The target is an acylphosphatase from the Patescibacteria group.

Target sequence: MKHLDILLSGRVQGVGLRYQAKETADKLGLYGCARNLNDGGVFIEAEGNKSSLNQFLEWLKSSPGISEIKESEISESKIKGYREFQIY

Starting nanobody, numbered sequentially rather than by an antibody scheme: QVQLQESGGGLVQPGGSLRLSCAASGSDFYYSDMGWYRQAPGKQREQVATISALDSIKYADSVKGRFTISRDNAKNTVYLQMNSLKPEDTAVYYCNARLGSGSPGGGNSWGQGTQVTVSS

Here is the predicted structure of the unmutated complex.
Amino acid sequence: MKHLDILLSGRVQGVGLRYQAKETADKLGLYGCARNLNDGGVFIEAEGNKSSLNQFLEWLKSSPGISEIKESEISESKIKGYREFQIY
Amino acid sequence: QVQLQESGGGLVQPGGSLRLSCAASGSDFYYSDMGWYRQAPGKQREQVATISALDSIKYADSVKGRFTISRDNAKNTVYLQMNSLKPEDTAVYYCNARLGSGSPGGGNSWGQGTQVTVSS
């Protein structure tokens, strides 16, 4: 059980990324959230088992939809105990 | 933390090729940005090539078209294919793993380095 903080930069807002992140997380049994940041980035918190998190990261590598992920920063932090994946 | 072990260095003639490998151990390889850096005697360590956790790649201008970085997450390994080697590529090459600043025990992890010498 791990918690990842995922910071994305590039063409990541206004392209459906947060919704697709929720769909993907729901399929993988991951909980957390996705939110737009004031600087134009997207911040994702994802909690779950290692295998599901790795698959979520593989999905992000595809630059889902019309998104274009130019930069990323991934950090591990404490489990918060999310029970669903929400968009903000 | 990621522990890193480089291999594949050695002595090669100009125009030759080497493939460096960096075996990573520890739990965080999938989430880490990985890179190769080099340091020649009397010089500062410089970035050679980086590959992010999401496979975004950057190269130093001096190696573009000659070096290729790749990662194999199944083997926890990062590679540097070095072609058309020149004497100026002579250096100790270091593997690096980076996690975001918020991670417990975060920051840079470095290998011990592997010597690459390009000489007639």
């Amino acid at each position: 059980m791990k918690h990842l903080d995922i910071l994305l930069s590039g063409r990541v807002q206004g392209v459906g990324l947060r919704y697709q992140a929720k769909e993907t997380a729901d399929k993988l049994g991951l909980y957390g959230c996705a939110r737009n940041l004031n600087d134009g980035g997207v911040f994702i918190e994802a909690e779950g088992n290692k295998s599901s998190l790795n698959q979520f990261l593989e999905w992000l590598k595809s630059s889902p939809g019309i998104s274009e992920i130019k930069e990323s920063e991934i950090s591990e932090s404490k489990i918060k105990g999310y029970r669903e994946f929400q968009i903000y | 933390q990621v522990q890193l072990q480089e291999s594949g260095g050695g002595l090669v003639q100009p125009g030759g090729s080497l493939r460096l490998s960096c075996a990573a151990s520890g739990s965080d390889f999938y989430y880490s940005d990985m890179g190769w850096y080099r340091q020649a005697p009397g010089k500062q360590r410089e970035q050679v090539a980086t590959i992010s956790a999401l496979d975004s790649i950057k190269y130093a201008d001096s190696v573009k078209g000659r070096f290729t970085i790749s990662r194999d997450n199944a083997k926890n390994t990062v590679y540097l294919q070095m072609n058309s080697l020149k004497p100026e590529d002579t250096a100790v090459y270091y593997c690096n793993a980076r996690l975001g600043s918020g991670s417990p025990g975060g920051g840079n992890s470095w290998g011990q380095g592997t010597q690459v010498t390009v000489s007639s």

All structures and binding outcomes here come from computation, not from experiment.

## Variant 1

Q: What happens when the binder changes from L to F at position 54, in CDR2?

A: The swap is predicted to be severely damaging. In the parent, here the starting design, L54 nestles against the target's helix residues L57, L60 and K61 and strand residue S72. The variant cannot be placed reliably, but a rigid ring may be too bulky for this site. The parent stays.

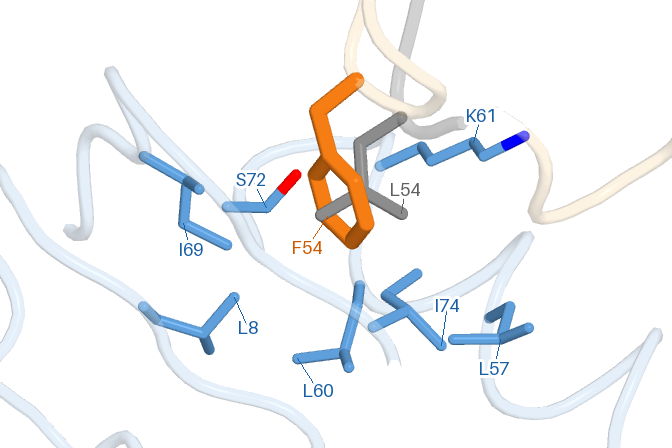
L to F at position 54 near target L57, L60, K61 and S72, with the old side chain gray, the new one orange and target residues blue. These views use one predicted model apiece and draw its polar contacts as dashes; some don't hold up in repeat predictions, and the text doesn't count them.

## Variant 2

Q: How does the binder fare with L to G at position 54 and S to L at position 56?

A: Predicted affinity decreases sharply, and the binding geometry is uncertain. Glycine removes the side chain that meets target L57 and L60, while S56 only grazes target K70 in the parent. Lost hydrophobic contact is the likelier cause, though the swaps are not separated. Neither is kept.

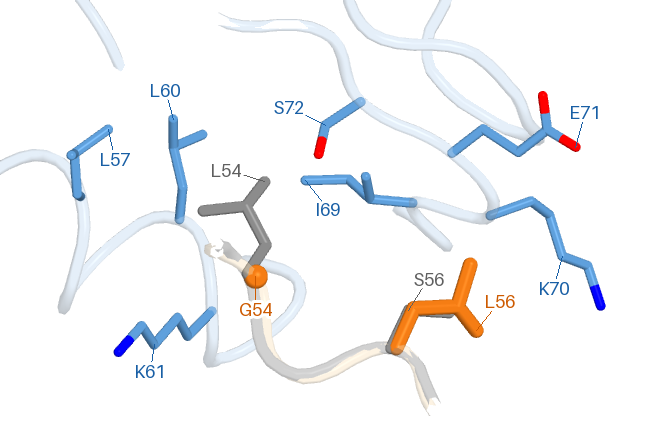
L to G at position 54 and S to L at position 56, overlaid on the parent's pose near target L57, L60, K61 and K70.

## Variant 3

Q: What does S to Q at position 56 do?

A: It is predicted to be neutral. The longer glutamine lies along target K70 and E71 and hydrogen-bonds to S72 and the backbone of I69. These additions bring no clear gain, perhaps because exposed polar groups bond to water about as well. The parent keeps S56.

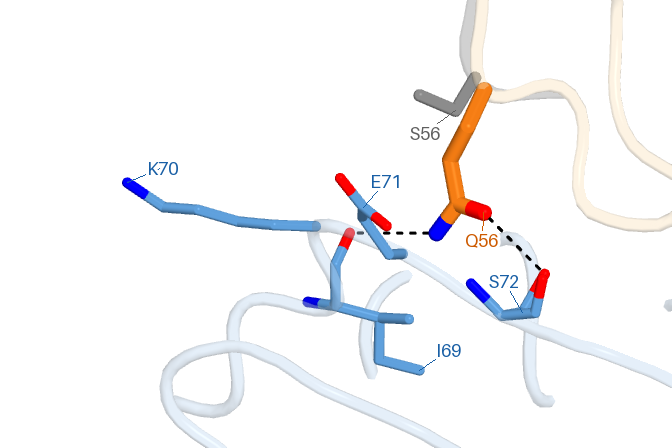
S to Q at position 56 beside target I69, K70, E71 and S72.

## Variant 4

Q: What follows from Y to N at position 31, in CDR1, with S to T at position 103, in CDR3?

A: The pair is expected to hurt badly, and no dependable complex emerges. In the parent, Y31 covers target K2, L4 and L57, and S103 hydrogen-bonds to the backbone of target E76. Threonine retains a hydroxyl, whereas asparagine cannot replace a ring's nonpolar surface, so position 31 is the stronger suspect. Both swaps are dropped.

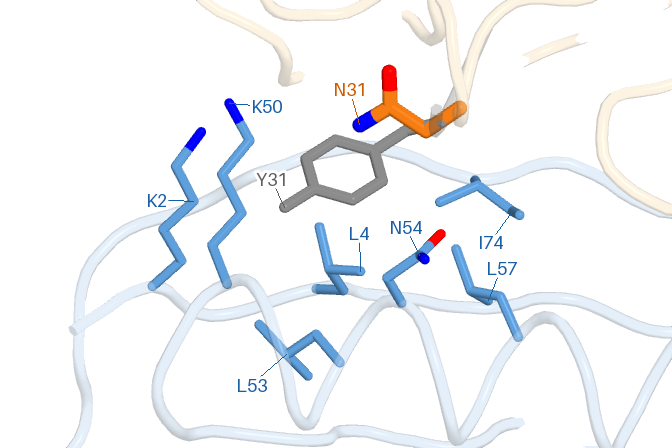
Y to N at position 31 near target K2, L4 and L57.

## Variant 5

Q: How do S to H at position 52 and G to D at position 100 affect binding?

A: They are predicted to be strongly deleterious, with the pose left unresolved. The parent's S52 brushes target S72, and its G100 pairs backbone to backbone with I74 on the target's strand. Histidine may crowd the interface, or aspartate may be repelled by target E73. The parent is unchanged.

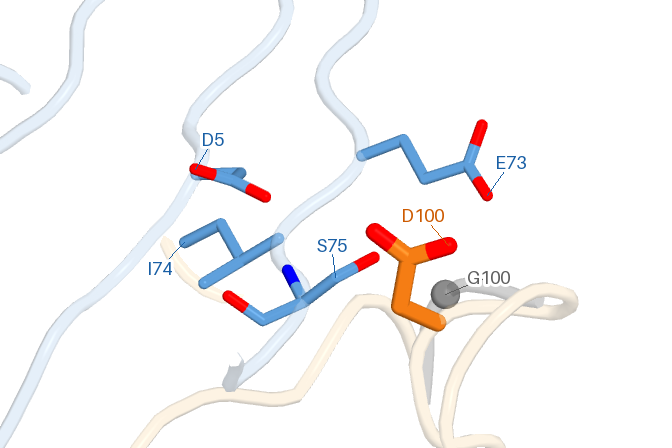
G to D at position 100, overlaid on the parent's pose near target D5, E73, I74 and S75.

## Variant 6

Q: What about D to Y at position 28, Y to K at position 30 and G to S at position 102?

A: A large decrease in affinity is predicted, without a trustworthy pose. In the parent, D28 sits near the like-charged target E76, Y30 rests on target N54, and G102 skims E76. Removing an acid and adding a lysine makes CDR1 more positive near target K2 and K50, which may outweigh any relief of repulsion. None of the swaps is retained.

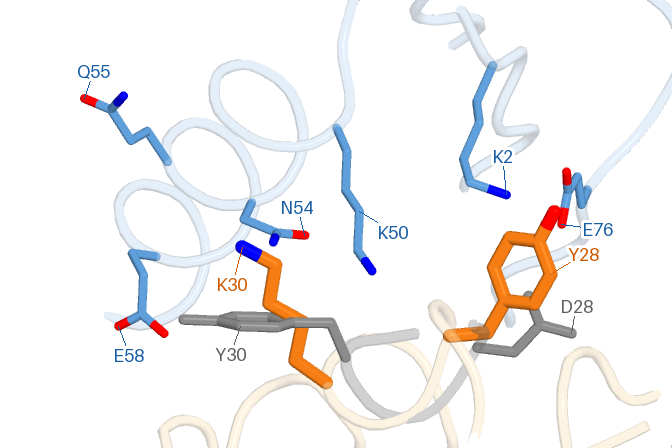
D to Y at position 28 and Y to K at position 30, overlaid on the parent's pose near target K2, K50, N54 and E76.

## Variant 7

Q: What is the effect of Y to N at position 30?

A: The swap is predicted to be tolerated, with essentially no change. Asparagine makes only glancing contact with target N54, where tyrosine rested against it, so this ring appears to contribute little. With nothing gained, Y30 remains.

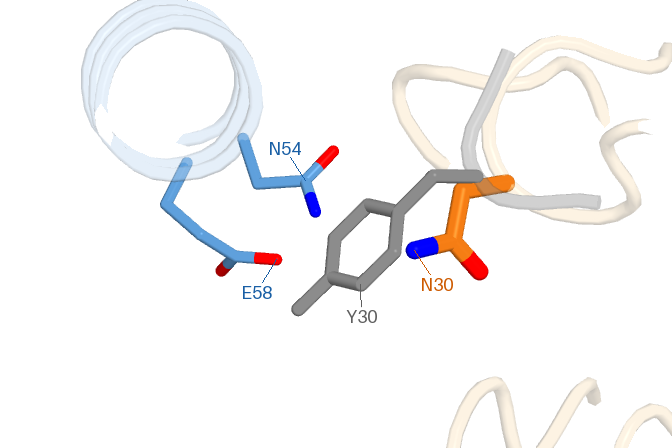
Y to N at position 30 beside target N54 and E58.

## Variant 8

Q: How does Y to E at position 30 fare alongside Y to W at position 31?

A: The combination is predicted to be advantageous. E30 forms a salt bridge with target K50 and a hydrogen bond with N54, and the binder's D28 now pairs with K50 too. W31 keeps tyrosine's contacts with target K2, L4 and L57, extends to K50, L53 and E76, and hydrogen-bonds to N54. Complementary charge and a broader ring are both plausible contributors. This variant becomes the parent.

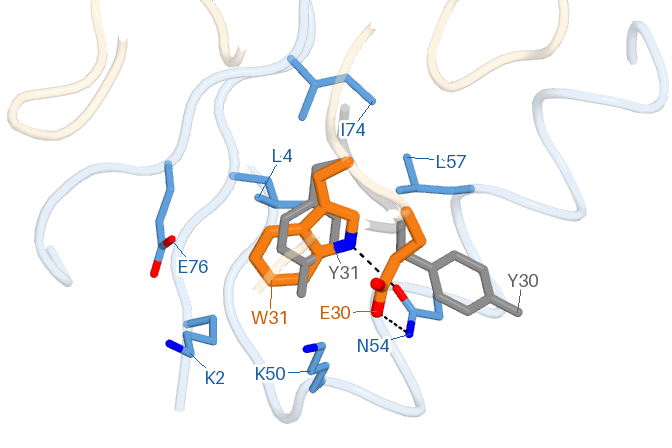
Y to E at position 30 and Y to W at position 31 among target K2, L4, K50, N54 and L57.

## Variant 9

Q: What results from W to F at position 31 with L to F at position 54?

A: Predicted affinity falls steeply. F31 loses target K2 and E76 and cannot donate tryptophan's hydrogen bond to N54. F54 reaches further, to target L8, I69 and I74, but the binder's D55 no longer leans on K61. Since F54 is also predicted to be damaging alone, its extra contacts may come at the price of a poorer fit. The parent stands.

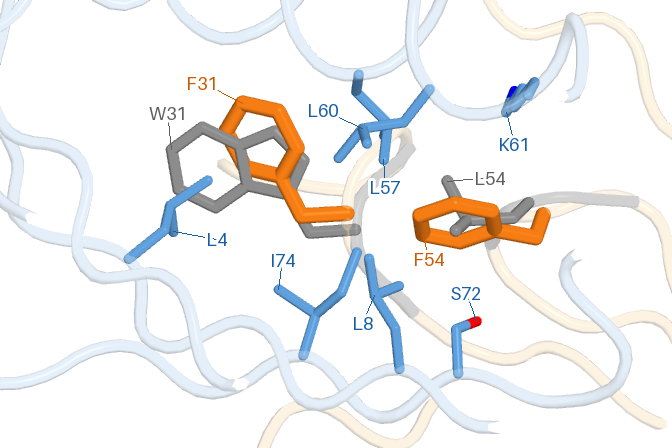
W to F at position 31 and L to F at position 54 near target L4, L8, L57, L60 and I74.

## Variant 10

Q: What comes of S to D at position 56, G to D at position 100 and G to A at position 102?

A: Together they are expected to hurt. D56 loses the hydrogen bond that serine makes to the target's K70 backbone in this parent. D100 sits near the like-charged target E73, and its backbone bond moves from I74 to E76. A102 gains a backbone bond to E76 and contact with S77, apparently too little to compensate. The swaps are discarded.

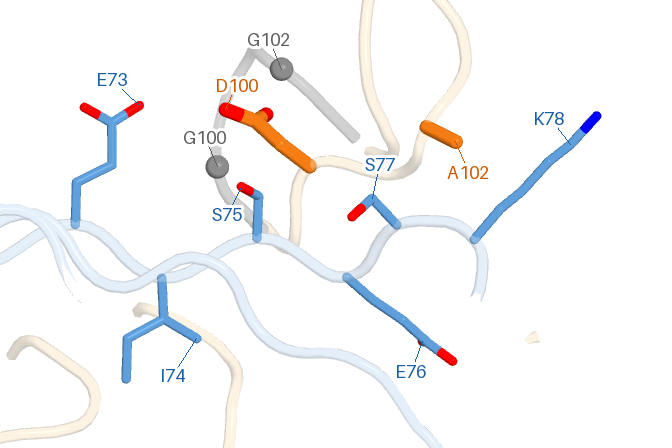
G to D at position 100 and G to A at position 102 along target E73 to K78.

## Variant 11

Q: What does L to W at position 54 do?

A: It is predicted to be highly deleterious. No reliable pose shows what replaces leucine's contacts with target L57, L60, K61 and S72. Together with the phenylalanine result, this suggests the site suits a compact aliphatic side chain better than a ring. L54 stays.

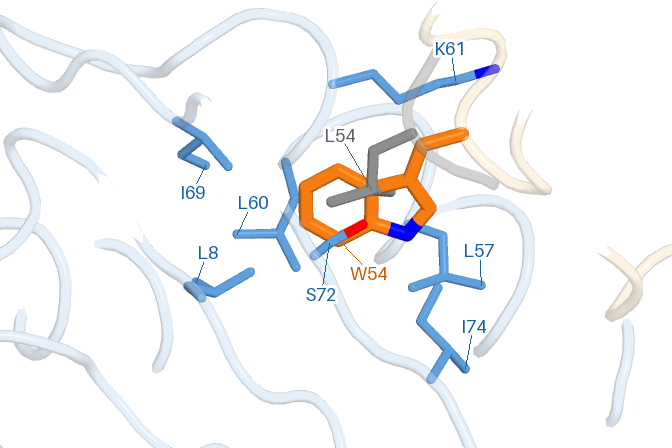
L to W at position 54 near target L57, L60, K61 and S72.

## Variant 12

Q: What happens with S to R at position 56?

A: Predicted affinity increases. Arginine trades serine's bond to the target's K70 backbone for hydrogen bonds to S63 and the backbones of K61 and I69, while lying against I69. Its length and multiple donors probably let it span the gap between helix and strand, which glutamine does not do. R56 is carried into the new parent.

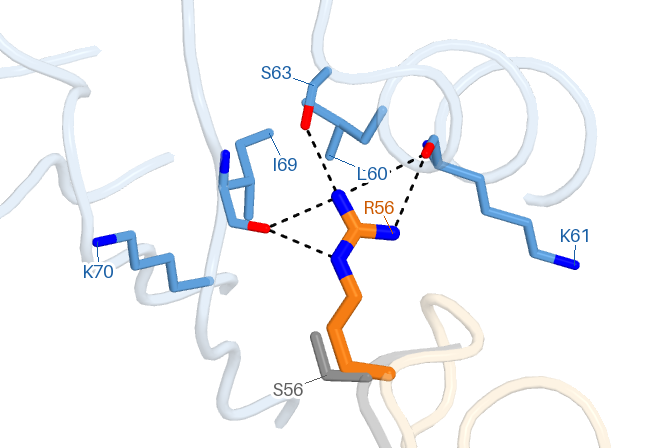
S to R at position 56 among target K61, S63, I69 and K70.

## Variant 13

Q: How does the binder respond to D to E at position 55, R to T at position 56 and L to Y at position 99?

A: The set is predicted to be very damaging. E55 preserves the salt bridge to target K61. T56 touches target I69 and K70 but lacks arginine's hydrogen bonds, and Y99 has no lasting contact where leucine met target I74. Either loss could explain the result, so the blame stays unassigned. The parent is retained.

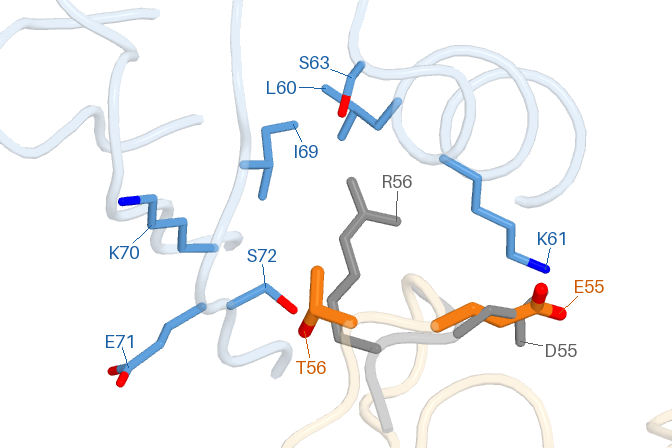
D to E at position 55 and R to T at position 56 near target K61, S63, I69 and K70.

## Variant 14

Q: What about A to Y at position 53, L to E at position 54 and G to F at position 100?

A: These swaps are expected to hurt greatly, and the binder's placement is unclear. In the parent, A53 lightly contacts target K61 and I74, L54 meets target L57 and L60, and G100 bonds to the backbones of target I74 and E76. A charge among leucines could be costly, as could rings in place of small residues. None goes forward.

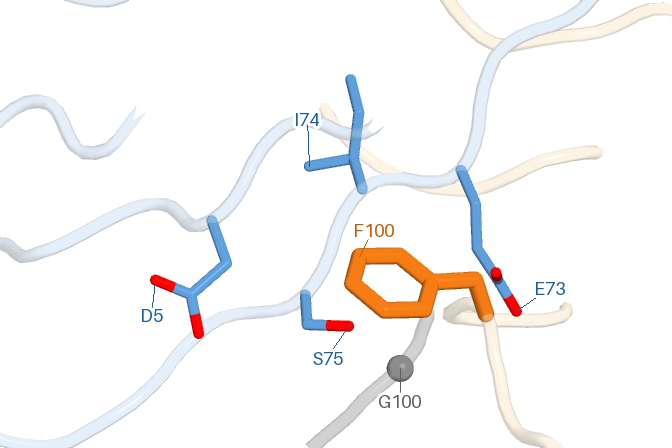
G to F at position 100, overlaid on the parent's pose near target D5, E73, I74 and S75.

## Variant 15

Q: What follows from S to N at position 52 with R to Q at position 56?

A: A large drop in affinity is predicted. N52 gains a hydrogen bond to target S72, and Q56 bonds along the strand at I69, K70 and S72, but arginine's links to K61 and S63 disappear. Where the bonds land may matter more than how plentiful they are, although N52 could also carry a cost. The parent stays.

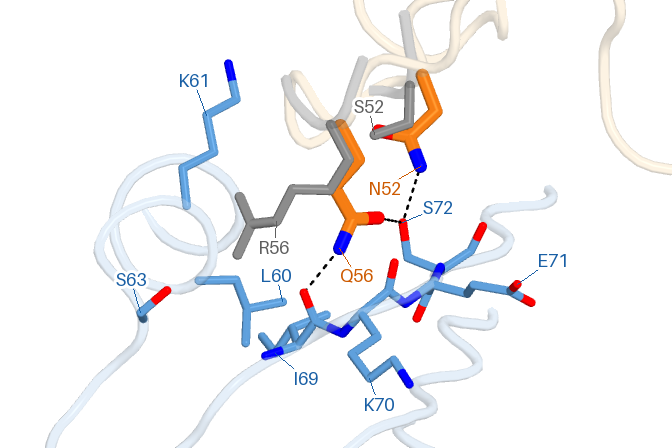
S to N at position 52 and R to Q at position 56 near target K61, S63, I69, K70 and S72.

## Variant 16

Q: How do W to F at position 31 and R to T at position 56 fare together?

A: They are predicted to be markedly deleterious. F31 covers much the same surface as tryptophan, but the hydrogen bonds from both binder positions 30 and 31 to target N54 are lost. T56 rests along target I69 to E71 without reaching K61 or S63. Lost polar anchoring in both loops is a plausible cause. W31 and R56 remain.

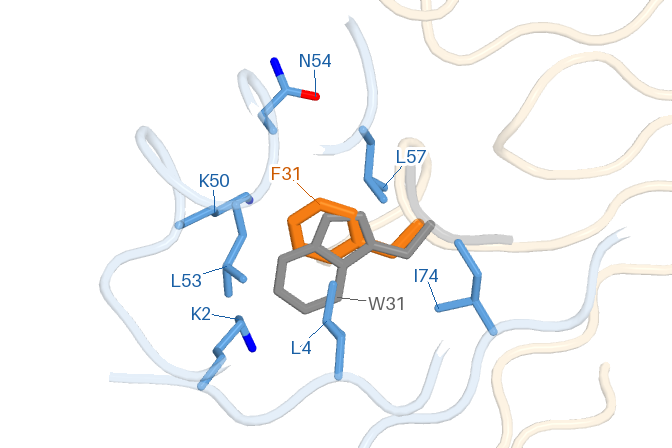
W to F at position 31 near target K2, L4, K50, L53, N54 and L57.

## Variant 17

Q: What results from S to Y at position 32, A to V at position 53 and G to R at position 102?

A: The combination is predicted to be beneficial. V53 fits against target L57 and I74, beyond alanine's light touch, although W31 gives up its contact with L57. R102 lies across target D5, F43 and S75, and both it and G100 gain backbone hydrogen bonds to S75. Y32, like the serine before it, makes no persistent target contact. Added packing at positions 53 and 102 may explain the gain, but no swap is tested alone. All are kept.

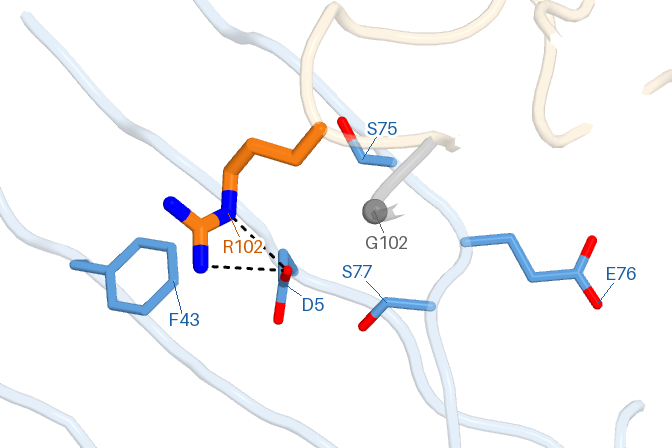
G to R at position 102 beside target D5, F43 and S75.

## The final design

Variant 17 is the best overall, with a confidently modelled interface and predicted binding far better than the starting design's. It carries the new residues E30, W31, Y32, V53, R56 and R102.

Final sequence: QVQLQESGGGLVQPGGSLRLSCAASGSDFEWYDMGWYRQAPGKQREQVATISVLDRIKYADSVKGRFTISRDNAKNTVYLQMNSLKPEDTAVYYCNARLGSRSPGGGNSWGQGTQVTVSS

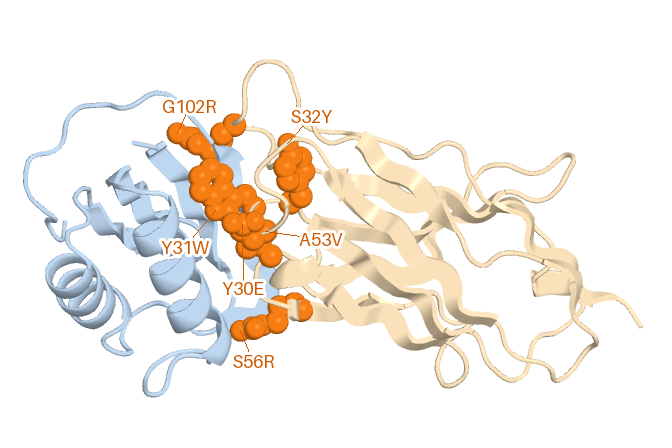
The whole final complex, with the target pale blue, the binder pale orange and side chains that differ from the start as orange spheres.

## What this target wants

In CDR1, the predictions favor acids at binder positions 28 and 30, facing target K50. They also favor tryptophan at 31, which covers target K2, L4 and L53 while hydrogen-bonding to N54.

In CDR2, they favor aliphatic side chains, V53 and L54, against the target's L57, L60 and I74. Arginine at 56 reaches target S63 and the backbones of K61 and I69, while the binder's D55 and K58 pair with target K61 and E71. In CDR3, the favored arrangement keeps G100 bonded to the target's strand at I74 and S75, with R102 lying over D5 and F43.

The clearest things to avoid are aromatic rings at position 54. On weaker evidence from combined swaps, the predictions also disfavor glycine or glutamate at 54, a smaller residue at 31, a shorter one in place of R56, a more positive CDR1, and acidic or bulky residues at 100. Extra contacts alone do not ensure better predicted binding.